# Nanobody design against a Rhizobacter DUF3297 family protein

Target, a DUF3297 family protein from Rhizobacter sp.: MNEAKQAPDMPDRLSVDPRSPHHDAAVFEHEIGIRLNGKERFDVEEYCISEGWVKVPAGRALDRKGQPLTIKLKGKVEAFYR

Starting nanobody, numbered sequentially along the chain: QVQLQESGGGLVQAGGSLRLSCAASGRTYSIKENGWFRQAPGKEREFVAAISSNGGSTNYADSVKGRFTISRDNAKNTVYLQMNSLKPEDTAVYYCAAKGYFRPRGEFDYWGQGTQVTVSS

Backbone model:
Amino acid sequence: MNEAKQAPDMPDRLSVDPRSPHHDAAVFEHEIGIRLNGKERFDVEEYCISEGWVKVPAGRALDRKGQPLTIKLKGKVEAFYR
Amino acid sequence: QVQLQESGGGLVQAGGSLRLSCAASGRTYSIKENGWFRQAPGKEREFVAAISSNGGSTNYADSVKGRFTISRDNAKNTVYLQMNSLKPEDTAVYYCAAKGYFRPRGEFDYWGQGTQVTVSS
Repeated sequence: MNEAKQAPDMPDRLSVDPRSPHHDAAVFEHEIGIRLNGKERFDVEEYCISEGWVKVPAGRALDRKGQPLTIKLKGKVEAFYR
Repeated sequence: QVQLQESGGGLVQAGGSLRLSCAASGRTYSIKENGWFRQAPGKEREFVAAISSNGGSTNYADSVKGRFTISRDNAKNTVYLQMNSLKPEDTAVYYCAAKGYFRPRGEFDYWGQGTQVTVSS
């Protein structure tokens, strides 16, 4: 049961990583779903509605800084409170 | 993408205590909630306890309230289940579980292999 607070406006961009400037703990007090091109995805780590992408894991690959790699999937992004 | 490994199970007398540990590795920043579940022979897996990744919210099955405590140590990426006042009915394989940020309530994505807890009378 969530209750304490009215949900904020859904942000245009949101990341699950607490180190990201796009992480928003108040939004995450609510349960959120993400669709890409009408299909719900459960592996999203960041999205941007206006730019039309989600970032998802890219398996075991690491980026040049040694961090887990993500890939952008382009498309129509919808974010919603459940 | 997240791996979970339980430890700390074993044989214990009724009235005794055990502490289970669940070490997480991989993309641990993507975990919103951790949980413990258990499954006794011939029964369905049942919820035991859950804790949010920031530690601010806990939830317990009625059958364990007051006896079990879930906790976490984020520096070690480890979740604990302290089980006190154990009863024979607590005998089960205990599973650690983790849930990502965009899942419906109650749907855990990642599971450990389980650790046996046996409580003798």

All structures and binding outcomes here were computed, not measured.

## The CDR1 and CDR3 aromatics

Trial 1 introduced Tyr29Trp and Phe102Trp into the binder, and this form was predicted to perform far better than the start. In CDR1, Trp29 kept tyrosine's contacts with target Asp17 and Glu45, including the Glu45 hydrogen bond, and traded Val16 for Pro68. In CDR3, Phe102 had packed against target Val16, Phe28, Ile32, Ile34 and Val44, its backbone hydrogen-bonding to Arg82. Trp102 gave up only Phe28, reached Gly33, Phe42 and Tyr47, and added a hydrogen bond to the Val44 backbone. An indole's larger surface and NH donor plausibly suited this hydrophobic patch, although the edits were not separated. Both were carried forward as the running best.

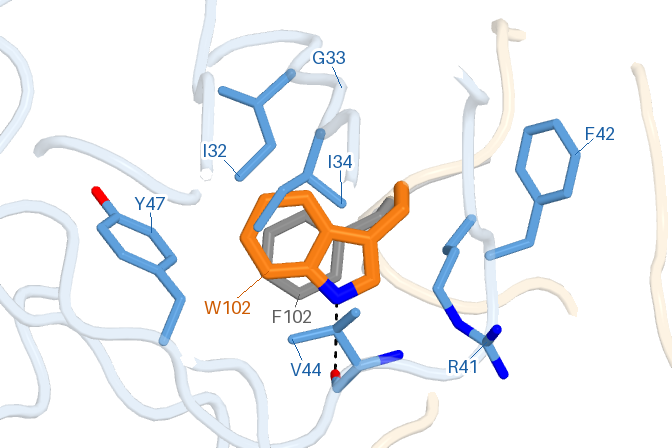
Phe102Trp near target Ile32, Ile34, Phe42 and Val44, with the old side chain gray, the new one orange and target residues blue. Only one of the repeated predictions is pictured each time, with dashes for its possible hydrogen bonds; a bond that most other predictions lack is treated as absent in the text.

## Around target Glu31 and Phe42

In trial 2, Lys32Arg in CDR1 greatly weakened the modelled interaction. Lysine had hydrogen-bonded to the backbone of target Phe28 and His30 and formed a salt bridge with Glu31. Arginine kept only the Phe28 bond, and binder Lys99 also lost its Glu31 bridge. The bulkier group apparently fitted poorly with the neighbors it had in this design.

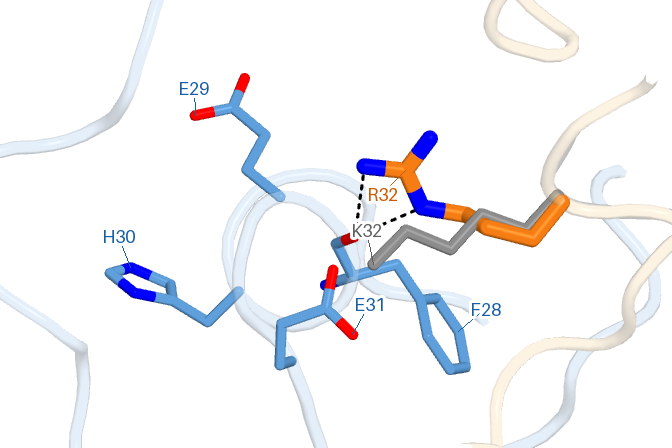
Lys32Arg beside target Phe28, His30 and Glu31.

With Arg103Lys and Pro104Tyr in trial 3, predicted affinity declined sharply. The original CDR3 residues had rested against target Phe42 and Arg82, respectively. The variant could not be placed reliably, so its contacts offered no explanation.

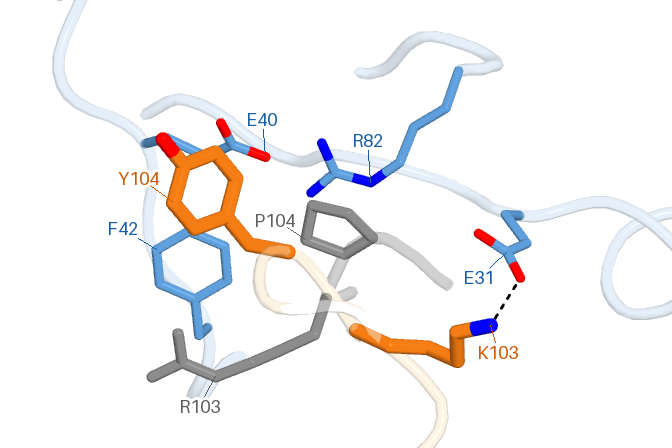
Arg103Lys and Pro104Tyr near target Phe42 and Arg82.

Trial 4 combined Trp102Phe with Arg103Tyr and was predicted to perform far worse than the running best. Phe102 regained target Phe28 but lost Gly33, Phe42, Tyr47 and the Val44 hydrogen bond, while Tyr103 lay against Phe42 as arginine had. Hydrogen bonds from binder Lys32 to target His30 and from binder Arg105 to target Glu31 also disappeared. The smaller ring may have contributed.

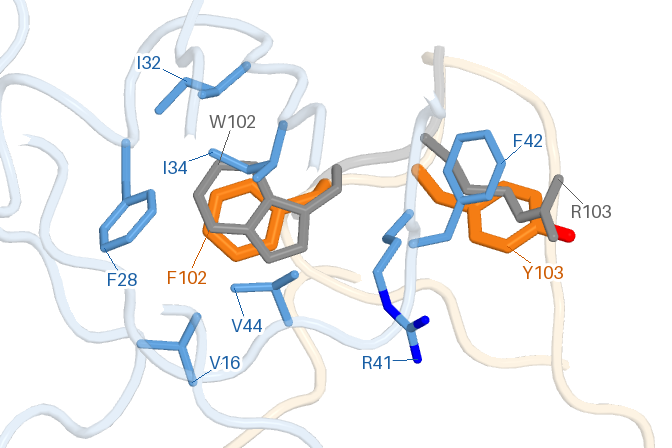
Trp102Phe and Arg103Tyr near target Ile32, Phe42 and Val44.

In trial 5, Ser30Ile with Arg103Ser weakened the computed interaction. Ile30 in CDR1 packed against target Glu45, which serine had only grazed, but Ser103 was too short to retain arginine's packing on Phe42. Hydrocarbon beside a carboxylate may have been poor compensation.

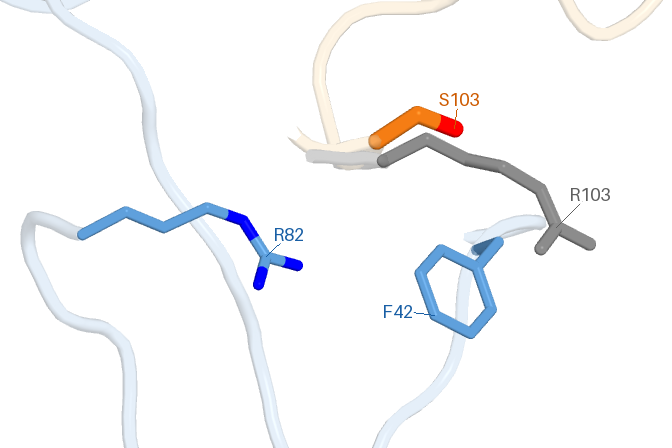
Arg103Ser near target Phe42 and Arg82.

For trial 6, Trp102Glu with Arg105Met, expected affinity fell steeply, and no dependable pose emerged. Trp102 had covered the hydrophobic patch, and Arg105 had packed against target Glu31 and bonded to it through the backbone. Burying a carboxylate in that patch would probably be costly.

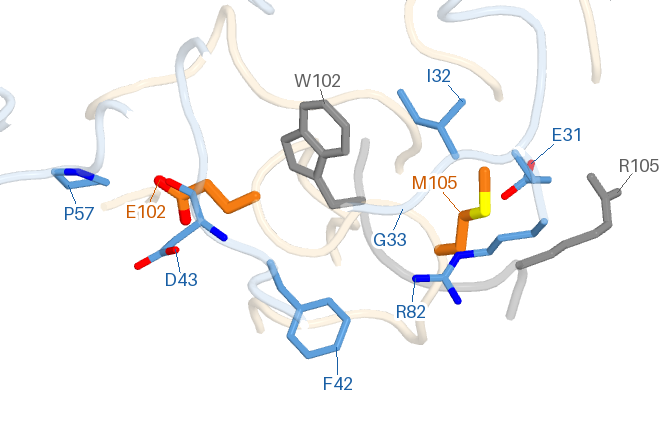
Trp102Glu and Arg105Met, laid onto the earlier design's pose, near target Glu31, Ile32 and Phe42.

The Lys32Gln and Asp109Ala form of trial 7 was predicted to do far worse than the running best. Gln32 kept the hydrogen bond to target Phe28 but lost His30 and the Glu31 salt bridge, and binder Lys99 lost its bridge too. In CDR3, Asp109 had only brushed target Phe42, and alanine made no lasting contact. Removing positive charge beside Glu31 was a plausible cause, though not an isolated one.

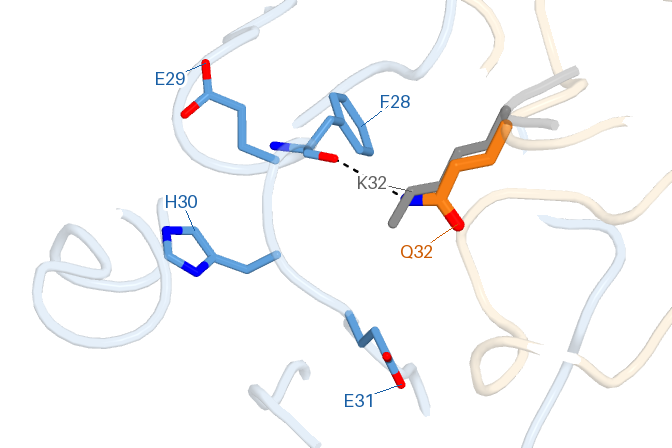
Lys32Gln beside target Phe28, His30 and Glu31.

## The Glu45 side and the CDR3 loop

In trial 8, Trp29Val with Arg105His left the modelled interaction much weaker. Valine retained target Asp17 but lost Pro68 and Glu45, including the hydrogen bond, whereas His105 preserved arginine's contacts with Glu31. This pointed tentatively to position 29, where valine had neither the reach nor a side-chain donor.

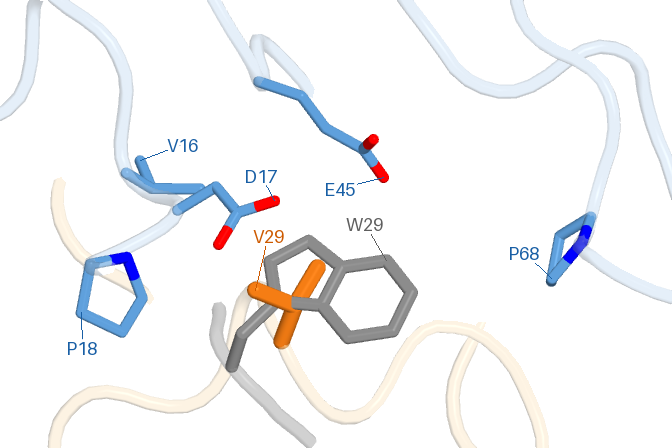
Trp29Val near target Asp17, Glu45 and Pro68.

With Pro104Arg alone in trial 9, predicted affinity dropped greatly. Arginine still packed against target Arg82 and gained a salt bridge with Glu40, but its positive charge sat close to that of Arg82. Binder Lys32 lost its Glu31 bridge, and Trp102 exchanged target Gly33 for Phe28. Repulsion and the loss of proline's backbone constraint may have outweighed the new bridge.

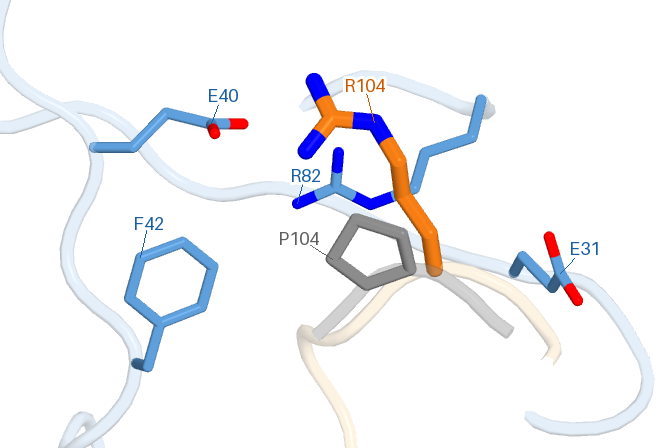
Pro104Arg near target Glu40 and Arg82.

Trial 10, Arg27Tyr with Pro104Ala, was computed to perform far below the running best. In CDR1, Tyr27 kept the packing on target Glu45, Pro57 and Pro68 and added Thr70, but a hydrogen bond replaced the Glu45 salt bridge. Ala104 scarcely reached target Arg82, and Trp102 again lost Gly33. Either the missing charge or a looser loop could have been responsible.

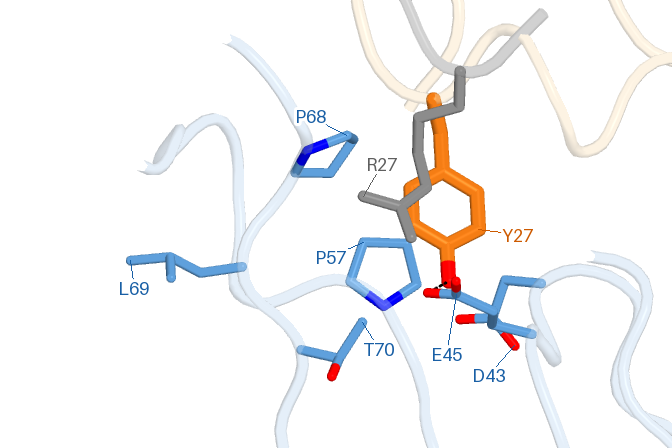
Arg27Tyr near target Glu45, Pro57, Pro68 and Thr70.

In trial 11, Arg27Ser with Trp102His greatly weakened the predicted interaction. The pose was too uncertain to interpret, but serine could not reproduce the salt bridge to target Glu45, and histidine offered the hydrophobic patch a smaller, more polar ring.

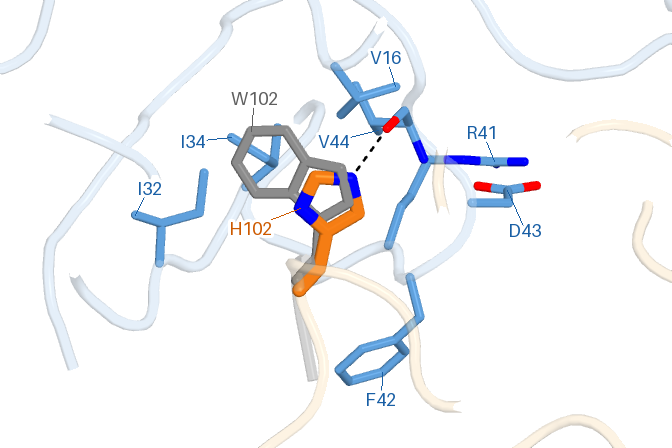
Trp102His near target Val16, Ile32, Ile34 and Val44.

For trial 12, Arg27Lys with Pro104Leu, expected affinity declined sharply, again without a trustworthy pose. The original residues had engaged target Glu45 and Arg82, respectively. Keeping a positive charge at 27 was not enough in this pairing.

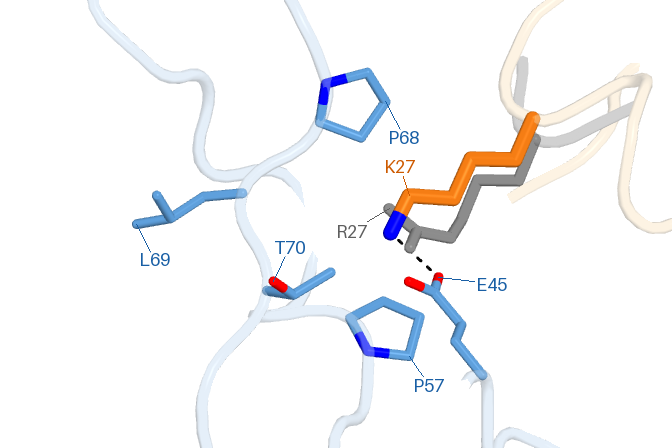
Arg27Lys near target Glu45, Pro57 and Pro68.

Trial 13 paired Arg103Gly with Asp109Thr and was predicted to fare far worse than the running best. Arg103 had packed against target Phe42, and Asp109 had grazed it. No reliable placement was found, although glycine would remove that packing and might loosen CDR3.

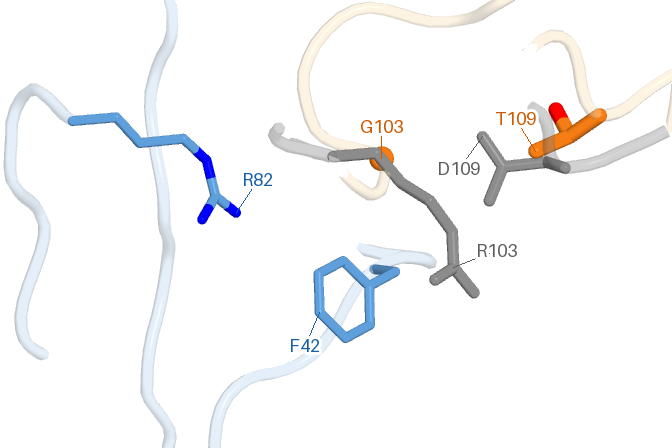
Arg103Gly and Asp109Thr near target Phe42 and Arg82.

In trial 14, Asp109Val alone greatly weakened the modelled interaction. Valine gave up only a marginal contact with target Phe42, yet the effects spread. Binder Trp29 lost Asp17, Arg105 lost its hydrogen bond to Glu31, and Trp102 shifted from Gly33 toward Leu14 and Phe28. Asp109 may therefore have supported the loop's shape.

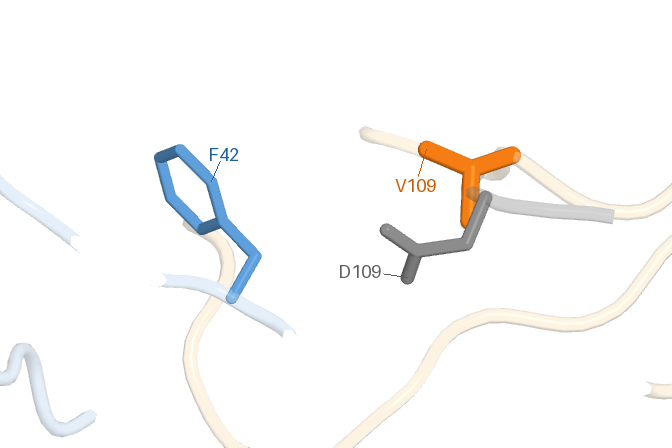
Asp109Val near target Phe42.

## The charged contacts and the hydrophobic patch

With Lys99Arg in trial 15, predicted affinity improved. This CDR3 position bridged to target Glu31 before and after, while binder Trp29 gained packing on Val16 and Pro18. Arginine's broader charged group may have seated the loops better, though its own contacts did not explain the gain. The edit joined the running best.

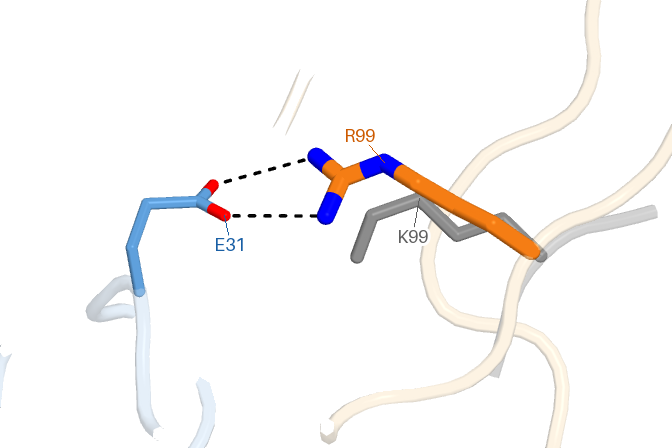
Lys99Arg beside target Glu31.

The Arg27His and Arg99Gly form of trial 16 was predicted to perform far worse than the new running best. His27 kept the packing on target Pro57 and Pro68 but had a hydrogen bond to Glu45 in place of the salt bridge. Gly99 lost Glu31 entirely, and binder Gln1, Trp29 and Lys32 also shed contacts. Removing positive charge opposite both glutamates probably mattered.

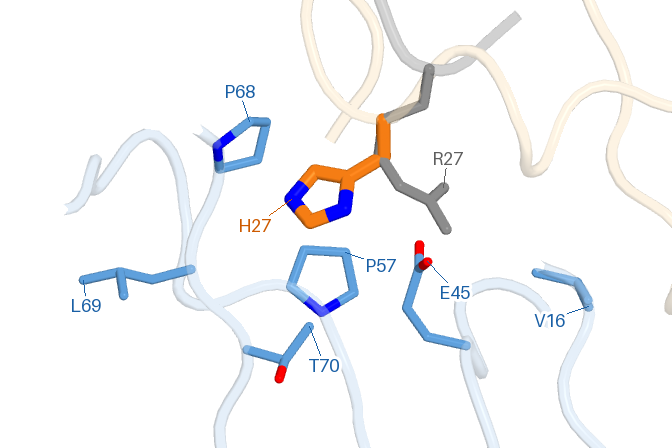
Arg27His near target Glu45, Pro57 and Pro68.

Trial 17 repeated Lys32Arg, now alongside Arg99, and the modelled interaction was about preserved. This time arginine retained the salt bridge to target Glu31 and the Phe28 backbone bond, exchanging His30 for Glu29. The contrast with trial 2 suggested that its fit depended on position 99. The running best stayed unchanged.

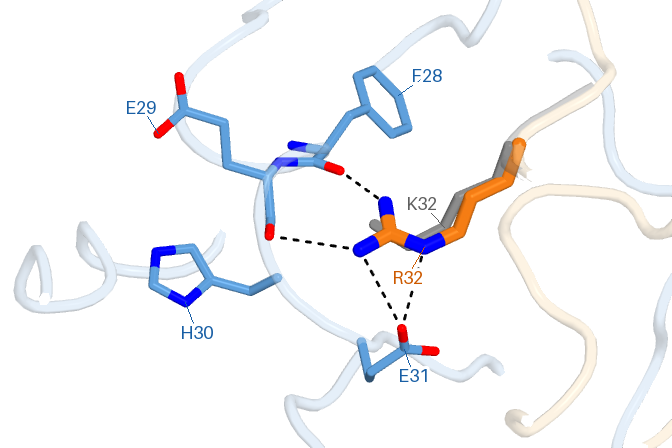
Lys32Arg beside target Phe28, Glu29 and Glu31.

For trial 18, Lys32Arg with Tyr101Trp, predicted affinity rose. Arg32 kept all of lysine's bonds and added packing on target Glu31. In CDR3, Trp101 lay against target Val16 and Phe28 as tyrosine had, while Trp29 lost Pro18. Since Lys32Arg alone had been neutral, the larger ring probably helped, by itself or together with Arg32. Both edits were carried forward.

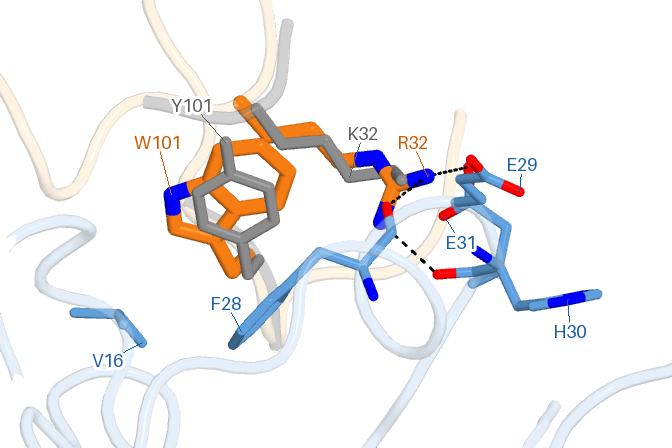
Lys32Arg and Tyr101Trp near target Val16, Phe28 and Glu31.

Trial 19, Trp102Leu, was predicted to perform worse than the running best. Leucine retained target Ile32, Ile34, Phe42, Val44 and the Arg82 bond, but lost Val16, Gly33, Tyr47 and the Val44 hydrogen bond. Binder Trp29 also lost its hydrogen bond to Glu45. Hydrophobicity alone apparently could not replace the indole's size and donor.

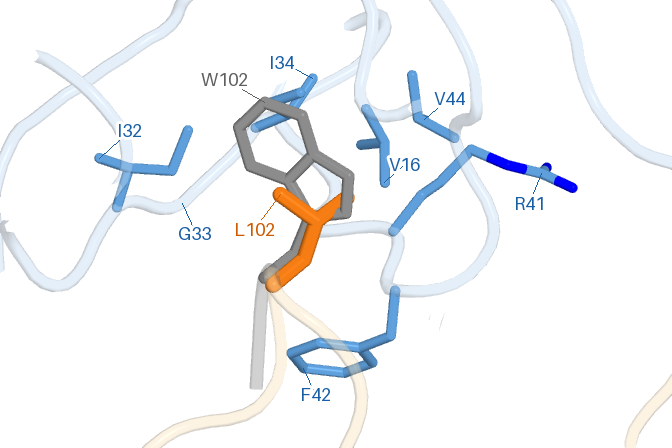
Trp102Leu near target Val16, Ile32, Ile34 and Val44.

## The whole interface

The best design came from trial 18 and carried Tyr29Trp, Lys32Arg, Lys99Arg, Tyr101Trp and Phe102Trp. Its interface was modelled with confidence, and it was predicted to bind far better than the start.

Final sequence: QVQLQESGGGLVQAGGSLRLSCAASGRTWSIRENGWFRQAPGKEREFVAAISSNGGSTNYADSVKGRFTISRDNAKNTVYLQMNSLKPEDTAVYYCAARGWWRPRGEFDYWGQGTQVTVSS

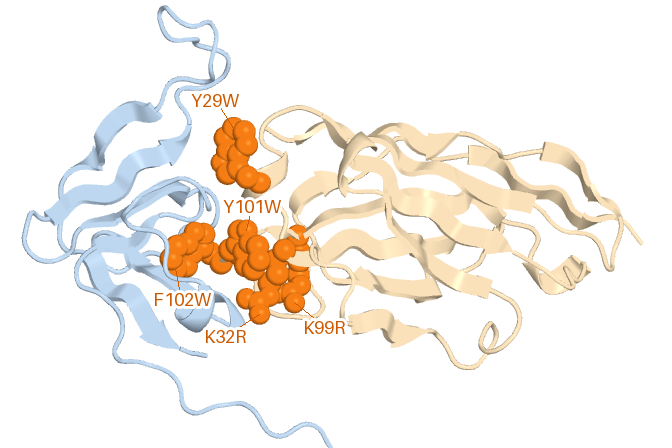
The final complex, with the target pale blue, the binder pale orange and side chains that differ from the start as orange spheres.

The predictions favored large aromatics flanked by positive charge. Tryptophan at binder position 102 covered the patch around target Ile32, Ile34 and Val44 and bonded to its backbone. Tryptophan also suited 101, against Val16 and Phe28, and 29, where it donated a hydrogen bond to Glu45. The target's glutamates favored basic partners: Arg27 for Glu45, and Arg99, Arg105 and a basic residue at 32 for Glu31, with Arg32 tolerated only once Arg99 was present.

The predictions also favored keeping binder Arg103 against target Phe42, Pro104 against Arg82, and Asp109 despite its slight contact, although the evidence for 27, 103 and 105 came only from paired edits. They argued against smaller or charged side chains at 102, removing positive charge opposite the glutamates, and adding it at 104 beside target Arg82.